# Nanobody design against an ArsR-family regulator

The target is an ArsR-family regulatory protein from Bacillaceae, and the sequence used may cover only one domain. The binder is a 124-residue nanobody (VHH).

Target sequence: MDYTTILRTLAEPSRFQIVKLLRKGPLTVREIAVHLHIRQPLASKHLRVLHEAGMVEFDAGSAKERK

Starting nanobody: QVQLQESGGGLVQAGGSLRLSCAASGRTLSDYVTGWFRQAPGKEREFVAAIIDDDGNTYDADSVKGRFAISRDNAKNTVYLQMNSLKPEDTAVYYCAALRVGLGRSGKPGTDYWGQGTQVTVSS

Computed backbone of the complex, before any changes:
Amino acid sequence: MDYTTILRTLAEPSRFQIVKLLRKGPLTVREIAVHLHIRQPLASKHLRVLHEAGMVEFDAGSAKERK
Amino acid sequence: QVQLQESGGGLVQAGGSLRLSCAASGRTLSDYVTGWFRQAPGKEREFVAAIIDDDGNTYDADSVKGRFAISRDNAKNTVYLQMNSLKPEDTAVYYCAALRVGLGRSGKPGTDYWGQGTQVTVSS
């Protein structure tokens, strides 16, 4: 994996905001989409990128920050 | 647009501590994700830690978790890496890097900016 991937992942504006939201607790894809004013497929795509980068995990239908 | 200068590296015994500094000029780091990376001889450059803001939005590589802490002082436009409980395996050139949040004017990802690096050597 490219060592700069983490910076590029976090610098995308939607993913930047998703990480900040998840500091406060788990959210569903729908809740994230509502908070960001984006459609669910785009929110899901961002969450997949964050998950592949090791920053979020999924639990019981919600995304949460990976510690 | 932003220039980064690392400082604070040096020779330290195992178990010791160092604090690295990354001073930014040209632009404030408030709209940037900033991180520390390192490269040991014969190895690929690797991620160490990143900071998004002052409120504790930081991420650490597993290899340094609990030992290193990244922080930012906005008044000084400087990012720090506090390194504690240093091990010989931490020996490397440490690089500061920053990437502006957002896309460039043409919709492309922005340029990542890098310092020139500072050497940290941990002796046993």
């Amino acid at each position: 994996m490219d060592y700069t991937t983490i910076l590029r992942t976090l610098a995308e504006p939607s993913r930047f905001q998703i990480v900040k939201l998840l500091r406060k607790g788990p959210l569903t894809v729908r809740e994230i989409a509502v908070h960001l004013h984006i459609r669910q497929p785009l929110a899901s795509k961002h969450l997949r990128v964050l998950h592949e980068a090791g920053m979020v995990e999924f639990d019981a239908g919600s995304a949460k920050e990976r510690k | 647009q932003v220039q980064l200068q690392e400082s604070g590296g040096g020779l330290v015994q195992a178990g010791g501590s160092l604090r690295l500094s990354c001073a930014a000029s040209g632009r404030t780091l408030s709209d940037y994700v900033t991180g520390w990376f390192r490269q040991a001889p014969g190895k690929e450059r690797e991620f160490v830690a990143a900071i998004i803001d002052d409120d504790g939005n930081t991420y650490d590589a597993d290899s340094v978790k609990g030992r290193f802490a990244i922080s930012r002082d906005n008044a000084k436009n400087t990012v720090y890496l506090q390194m504690n409980s240093l091990k010989p395996e931490d020996t490397a050139v440490y690089y500061c890097a920053a990437l502006r949040v957002g896309l460039g004017r043409s919709g492309k990802p922005g340029t990542d900016y890098w310092g020139q690096g500072t050497q940290v050597t941990v002796s046993s």

The site is mainly helical, running from target Tyr3 to Arg23, with target Met55, Glu65 and Lys67 alongside. Residues are numbered sequentially along each chain, without an antibody numbering scheme. All structures and binding effects here come from computation rather than experiment. Each step mutates the best design so far and is compared with it.

## 1. N57S

N57S is likely an improvement. In the starting design, CDR2 residue Asn57 lies against target Arg23 and hydrogen bonds to it. Serine bonds to target Glu65 instead. Its short hydroxyl side chain may fit better between these charged residues, and the mutation is carried forward.

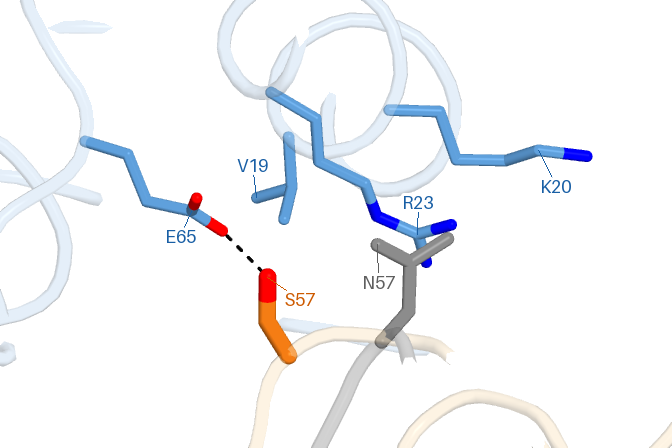
N57S near target Val19, Lys20, Arg23 and Glu65, with the old side chain in gray, the new one in orange and target residues in blue. Each close-up shows one of several predicted models, with close polar atoms joined by dashes; the text counts only contacts that most of the models share.

## 2. A97Y

For A97Y, the predicted call is worse. Ala97 in CDR3 only grazes target Leu7, whereas tyrosine packs against target Thr4 and Leu7. Other contacts rearrange: binder Ala50 reaches target Leu7, but binder Val33 loses target Leu10 and binder Phe47 trades target Ile6 for Tyr3. The ring may displace more useful packing than it adds, so Ala97 stays.

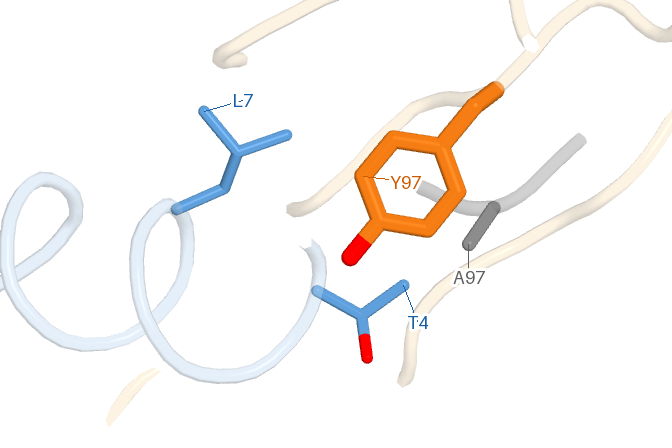
A97Y with target Thr4 and Leu7.

## 3. V33F

Following V33F, the complex is predicted to be far less stable. Val33 in CDR1 nestles among target Leu7, Leu10, Ala11 and Phe16. With phenylalanine, the nanobody cannot be placed reliably on the target. The patch is hydrophobic, but an aromatic ring is probably too big for it. Valine is kept.

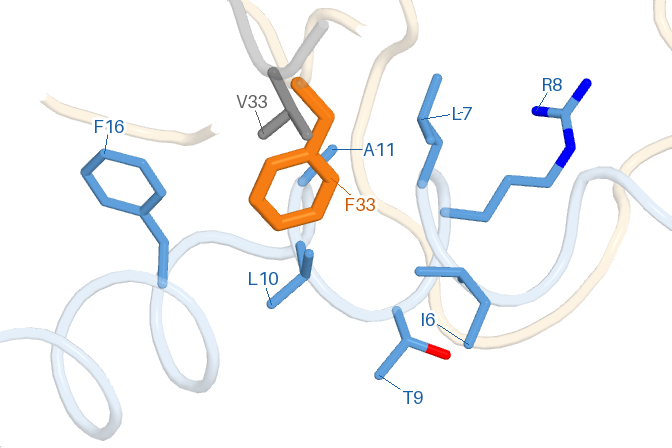
The V33F variant laid onto the earlier pose, with target residues including Leu7, Leu10, Ala11 and Phe16.

## 4. P109S

The bottom line on P109S is improved predicted binding. Pro109 in CDR3 rests on target Ala11, while serine forms a hydrogen bond to target Arg8. A hydroxyl can accept a bond from arginine's guanidinium group, which proline's ring cannot, and this plausibly explains the gain. The best design so far now carries N57S and P109S.

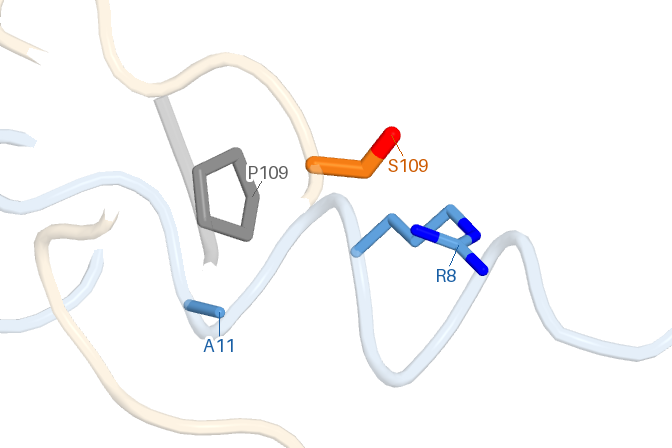
P109S with target Arg8 and Ala11.

## 5. D112T

The computed verdict on D112T is inconsequential. Asp112 in CDR3 makes a salt bridge with target Arg8, and threonine replaces it with only a light touch on target Leu7. The bridge seems to add little, perhaps because water competes for the charges or because binder Ser109 already engages that arginine. With nothing gained, Asp112 stays.

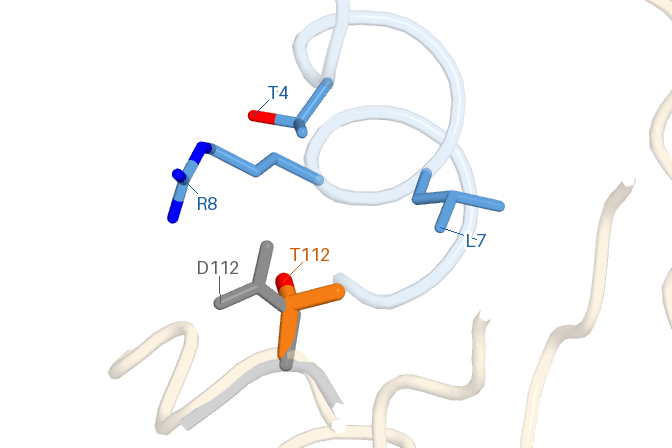
D112T with target Thr4, Leu7 and Arg8.

## 6. G35K and L99I

The variant with G35K and L99I is modelled as a severely compromised binder. Gly35 in CDR1 sits just within reach of target Leu7, and Leu99 in CDR3 covers target Leu7, Arg8 and Ala11. The double mutant has no dependable binding geometry. Lysine could force a long, charged chain into a tight hydrophobic space, and isoleucine's earlier branch could spoil the fit. Their effects cannot be separated, and neither is kept.

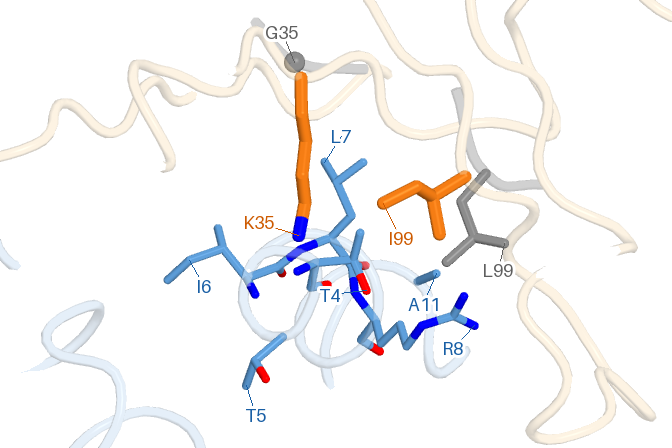
The G35K and L99I variant laid onto the earlier pose, with target residues including Leu7, Arg8 and Ala11.

## 7. T34G

T34G is likely a major setback. Thr34 in CDR1 scarcely meets target Leu7, yet with glycine the model settles on no convincing complex. So faint a contact does not explain the loss. Threonine may instead support the backbone that positions neighbouring Val33, and it is retained.

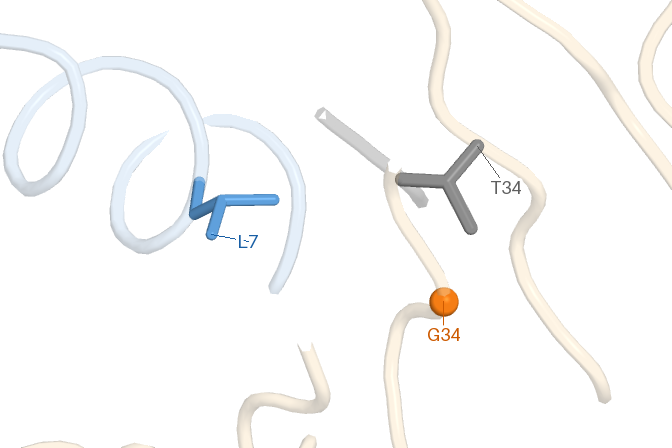
T34G with target Leu7.

## 8. V33T and R100N

For V33T with R100N, the predicted call is much worse. Binder Val33 fills the patch around target Leu10 and Phe16, while Arg100 in CDR3 only brushes target Ala11. How the variant would bind is left uncertain. Threonine has valine's shape but brings a hydroxyl into nonpolar surroundings, a plausible cost, though losing the arginine may also matter. Both mutations are dropped.

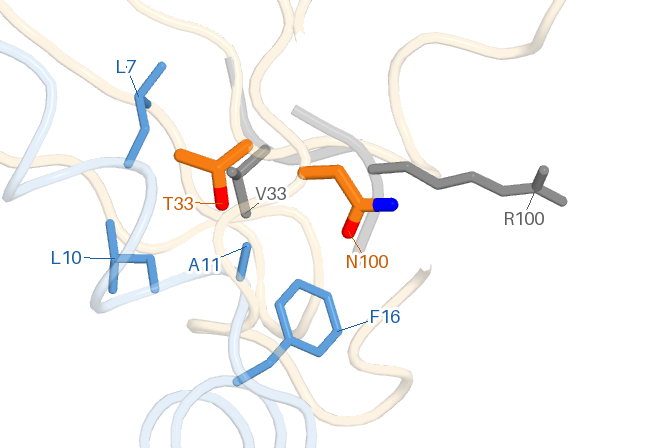
The V33T and R100N variant laid onto the earlier pose, with target Leu7, Leu10, Ala11 and Phe16.

## 9. G102S

Following G102S, the complex is expected to be much less stable. Gly102 in CDR3 makes a backbone-to-backbone hydrogen bond with target Ala11. Serine keeps that bond and adds packing on target Pro13, so the contacts do not account for the result. The loop may need a backbone conformation that only glycine adopts easily. Gly102 stays.

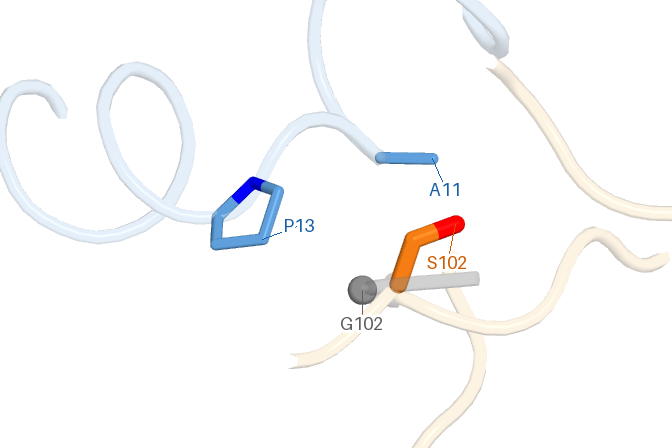
G102S with target Ala11 and Pro13.

## 10. T34M and S109G

The bottom line on T34M with S109G is far poorer predicted binding. At binder position 34, methionine is as marginal to target Leu7 as threonine was. At binder position 109, glycine gives up the hydrogen bond to target Arg8 and has no lasting contact. That loss fits step 4, but position 34 also proved sensitive in step 7, so either mutation could be responsible. Neither is adopted.

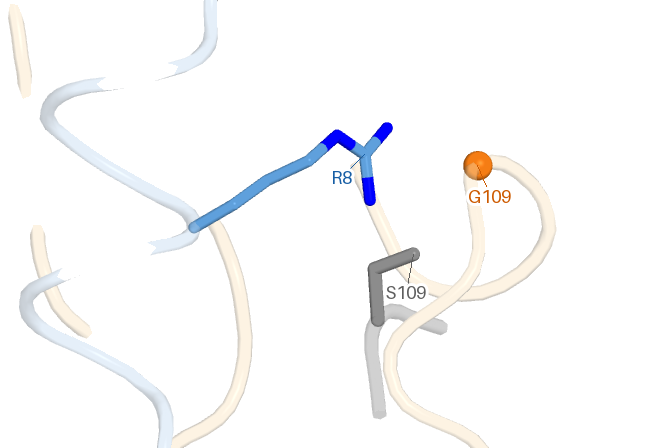
S109G with target Arg8, with the old binder laid onto the new pose.

## 11. S106Y

The computed verdict on S106Y is strongly detrimental. Ser106 in CDR3 lightly touches target Glu12, and tyrosine finds no stable partner, although binder Tyr59 gains a hydrogen bond to target Glu65. These small changes leave the large drop unexplained. The bulky ring might disturb the shape of CDR3, and serine is kept.

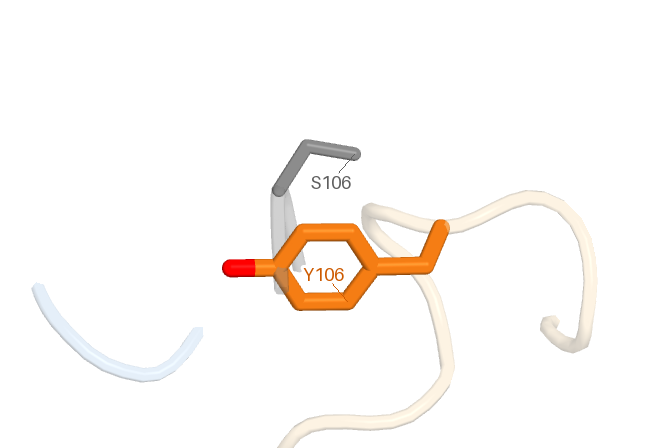
S106Y with the old binder laid onto the new pose and no target residue close enough to be drawn.

## 12. D55M

Variant D55M is modelled as a much weaker binder. In the best design so far, Asp55 in CDR2 forms a salt bridge with target Arg23. Methionine makes no consistent contact, and the nanobody shifts: binder Val33 loses target Leu7 and Phe16, and binder Ile52 loses target Val19. The cost may come from this disturbed packing as well as the missing charge. The mutation is discarded.

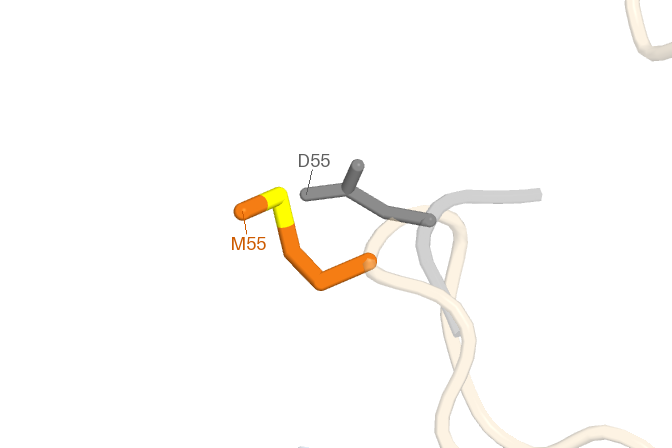
D55M with the old binder laid onto the new pose and no target residue near enough to appear.

## 13. L99E

L99E is likely a large setback. In CDR3, glutamate reaches the same target residues as leucine, namely Leu7, Arg8 and Ala11, while binder Val101 loses its hold on target Ala11. No salt bridge appears despite the nearby arginine. The carboxylate probably pays for leaving water without gaining a partner, so Leu99 stays.

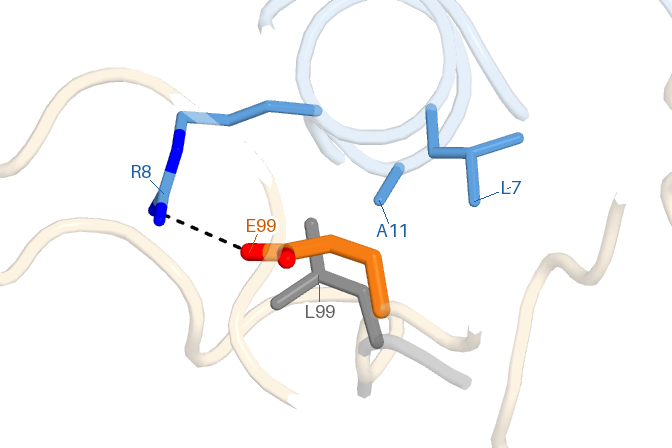
L99E with target Leu7, Arg8 and Ala11.

## 14. L99T

For L99T, the predicted call is far worse. Threonine keeps leucine's contacts with target Leu7 and Arg8 but falls short of Ala11, which binder Val101 also loses. Together with step 13, this suggests that the position needs both leucine's reach and its nonpolar surface. Leucine is again retained.

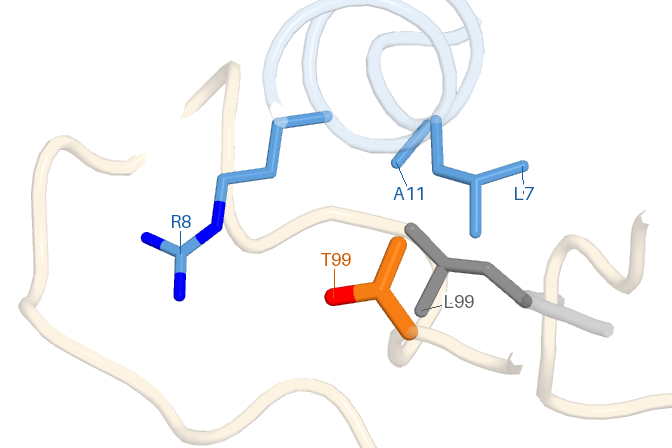
L99T with target Leu7, Arg8 and Ala11.

## 15. D55G and L103N

Following D55G and L103N, the complex is predicted to be more stable. In CDR2, glycine gives up aspartate's salt bridge and only skims target Arg23. In CDR3, Leu103 had no persistent contact, and asparagine just reaches target Pro13.

In this variant, binder Asp53 forms a salt bridge with target Arg23, so the arginine still has an acidic partner. Glycine may allow a CDR2 turn that methionine did not in step 12, and asparagine may suit an exposed position better than leucine. Neither can be credited alone, and both join the best design so far.

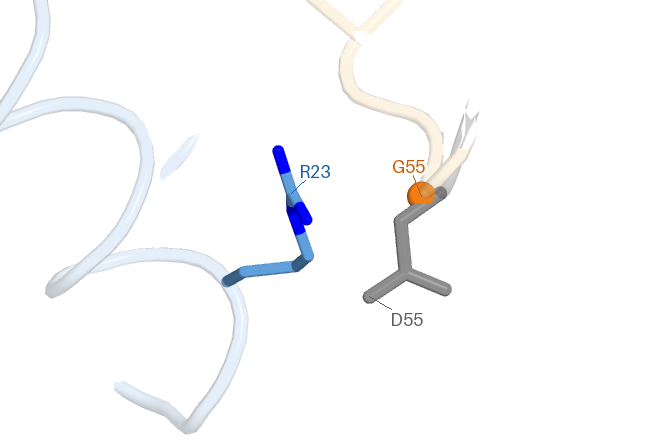
D55G with target Arg23.

## 16. G56W and Y59L

The bottom line on G56W with Y59L is much poorer predicted binding. Both positions are in CDR2. Gly56 hardly touches target Arg23, whereas Trp56 packs against it and makes a backbone hydrogen bond. Tyr59 covers target Leu10 and Met55, while Leu59 loses Leu10 and meets target Ile6, Ala53, Gly54 and Met55.

Binder Lys65 also comes close to target Arg66, a like charge. Repulsion, the uncovered leucine or a strained turn could each outweigh the added contacts. Neither mutation is kept.

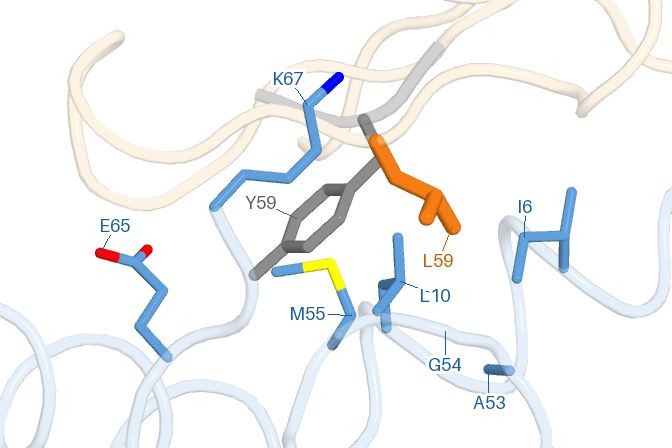
Y59L with target residues including Ile6, Leu10, Ala53, Gly54 and Met55.

## 17. V33Y and G56Q

The computed verdict on V33Y with G56Q is strongly detrimental. Val33 in CDR1 fits against target Leu7, Leu10, Ala11 and Phe16, and Gly56 in CDR2 lies at the edge of target Arg23. No trustworthy arrangement emerges for the variant. Tyrosine probably crowds the patch, as phenylalanine seemed to in step 3, but glutamine's share is unknown. Both are left out.

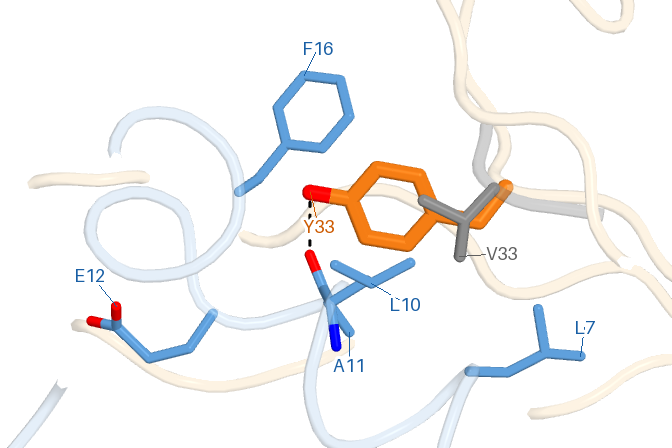
V33Y with target Leu7, Leu10, Ala11, Glu12 and Phe16.

## The resulting design

The overall best is the design from step 15, carrying D55G, N57S, L103N and P109S. It is predicted to bind far better than the starting nanobody, and its interface is modelled with confidence.

Final sequence: QVQLQESGGGLVQAGGSLRLSCAASGRTLSDYVTGWFRQAPGKEREFVAAIIDDGGSTYDADSVKGRFAISRDNAKNTVYLQMNSLKPEDTAVYYCAALRVGNGRSGKSGTDYWGQGTQVTVSS

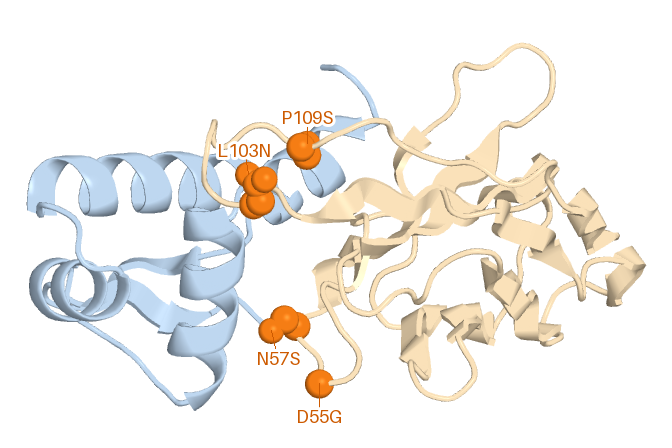
The final complex, with the target in pale blue, the binder in pale orange and side chains that differ from the start as orange spheres.

## What this target wants from a binder

The predictions favor closely fitted aliphatic side chains at the centre: binder Val33 against target Leu7, Leu10, Ala11 and Phe16, and binder Leu99 against target Leu7, Arg8 and Ala11. Binder Ile52, Tyr59 and Val101 extend the hydrophobic cover over target Leu10, Phe16, Val19 and Met55. Framework residues Phe37, Arg45, Phe47 and Trp114 enclose target Tyr3, Thr4, Ile6 and Leu7, though they were never varied.

At the charged rim, the predictions favor small polar residues. In the final model, binder Ser57 hydrogen bonds to target Arg23 and Glu65, and binder Asp53 pairs with that arginine. Serine is also preferred at binder position 109, where it bonded to target Arg8 when introduced. Binder Gly102, with its backbone bond to target Ala11, is best kept, as is Thr34. Glycine at 55 and asparagine at 103 are supported only as a pair.

The models argue against aromatic rings at binder positions 33, 97 and 106, methionine at 55, and polar or charged side chains at 99. On this target, extra contacts appear to be worth little if they disturb the central packing or the loops that hold it in place.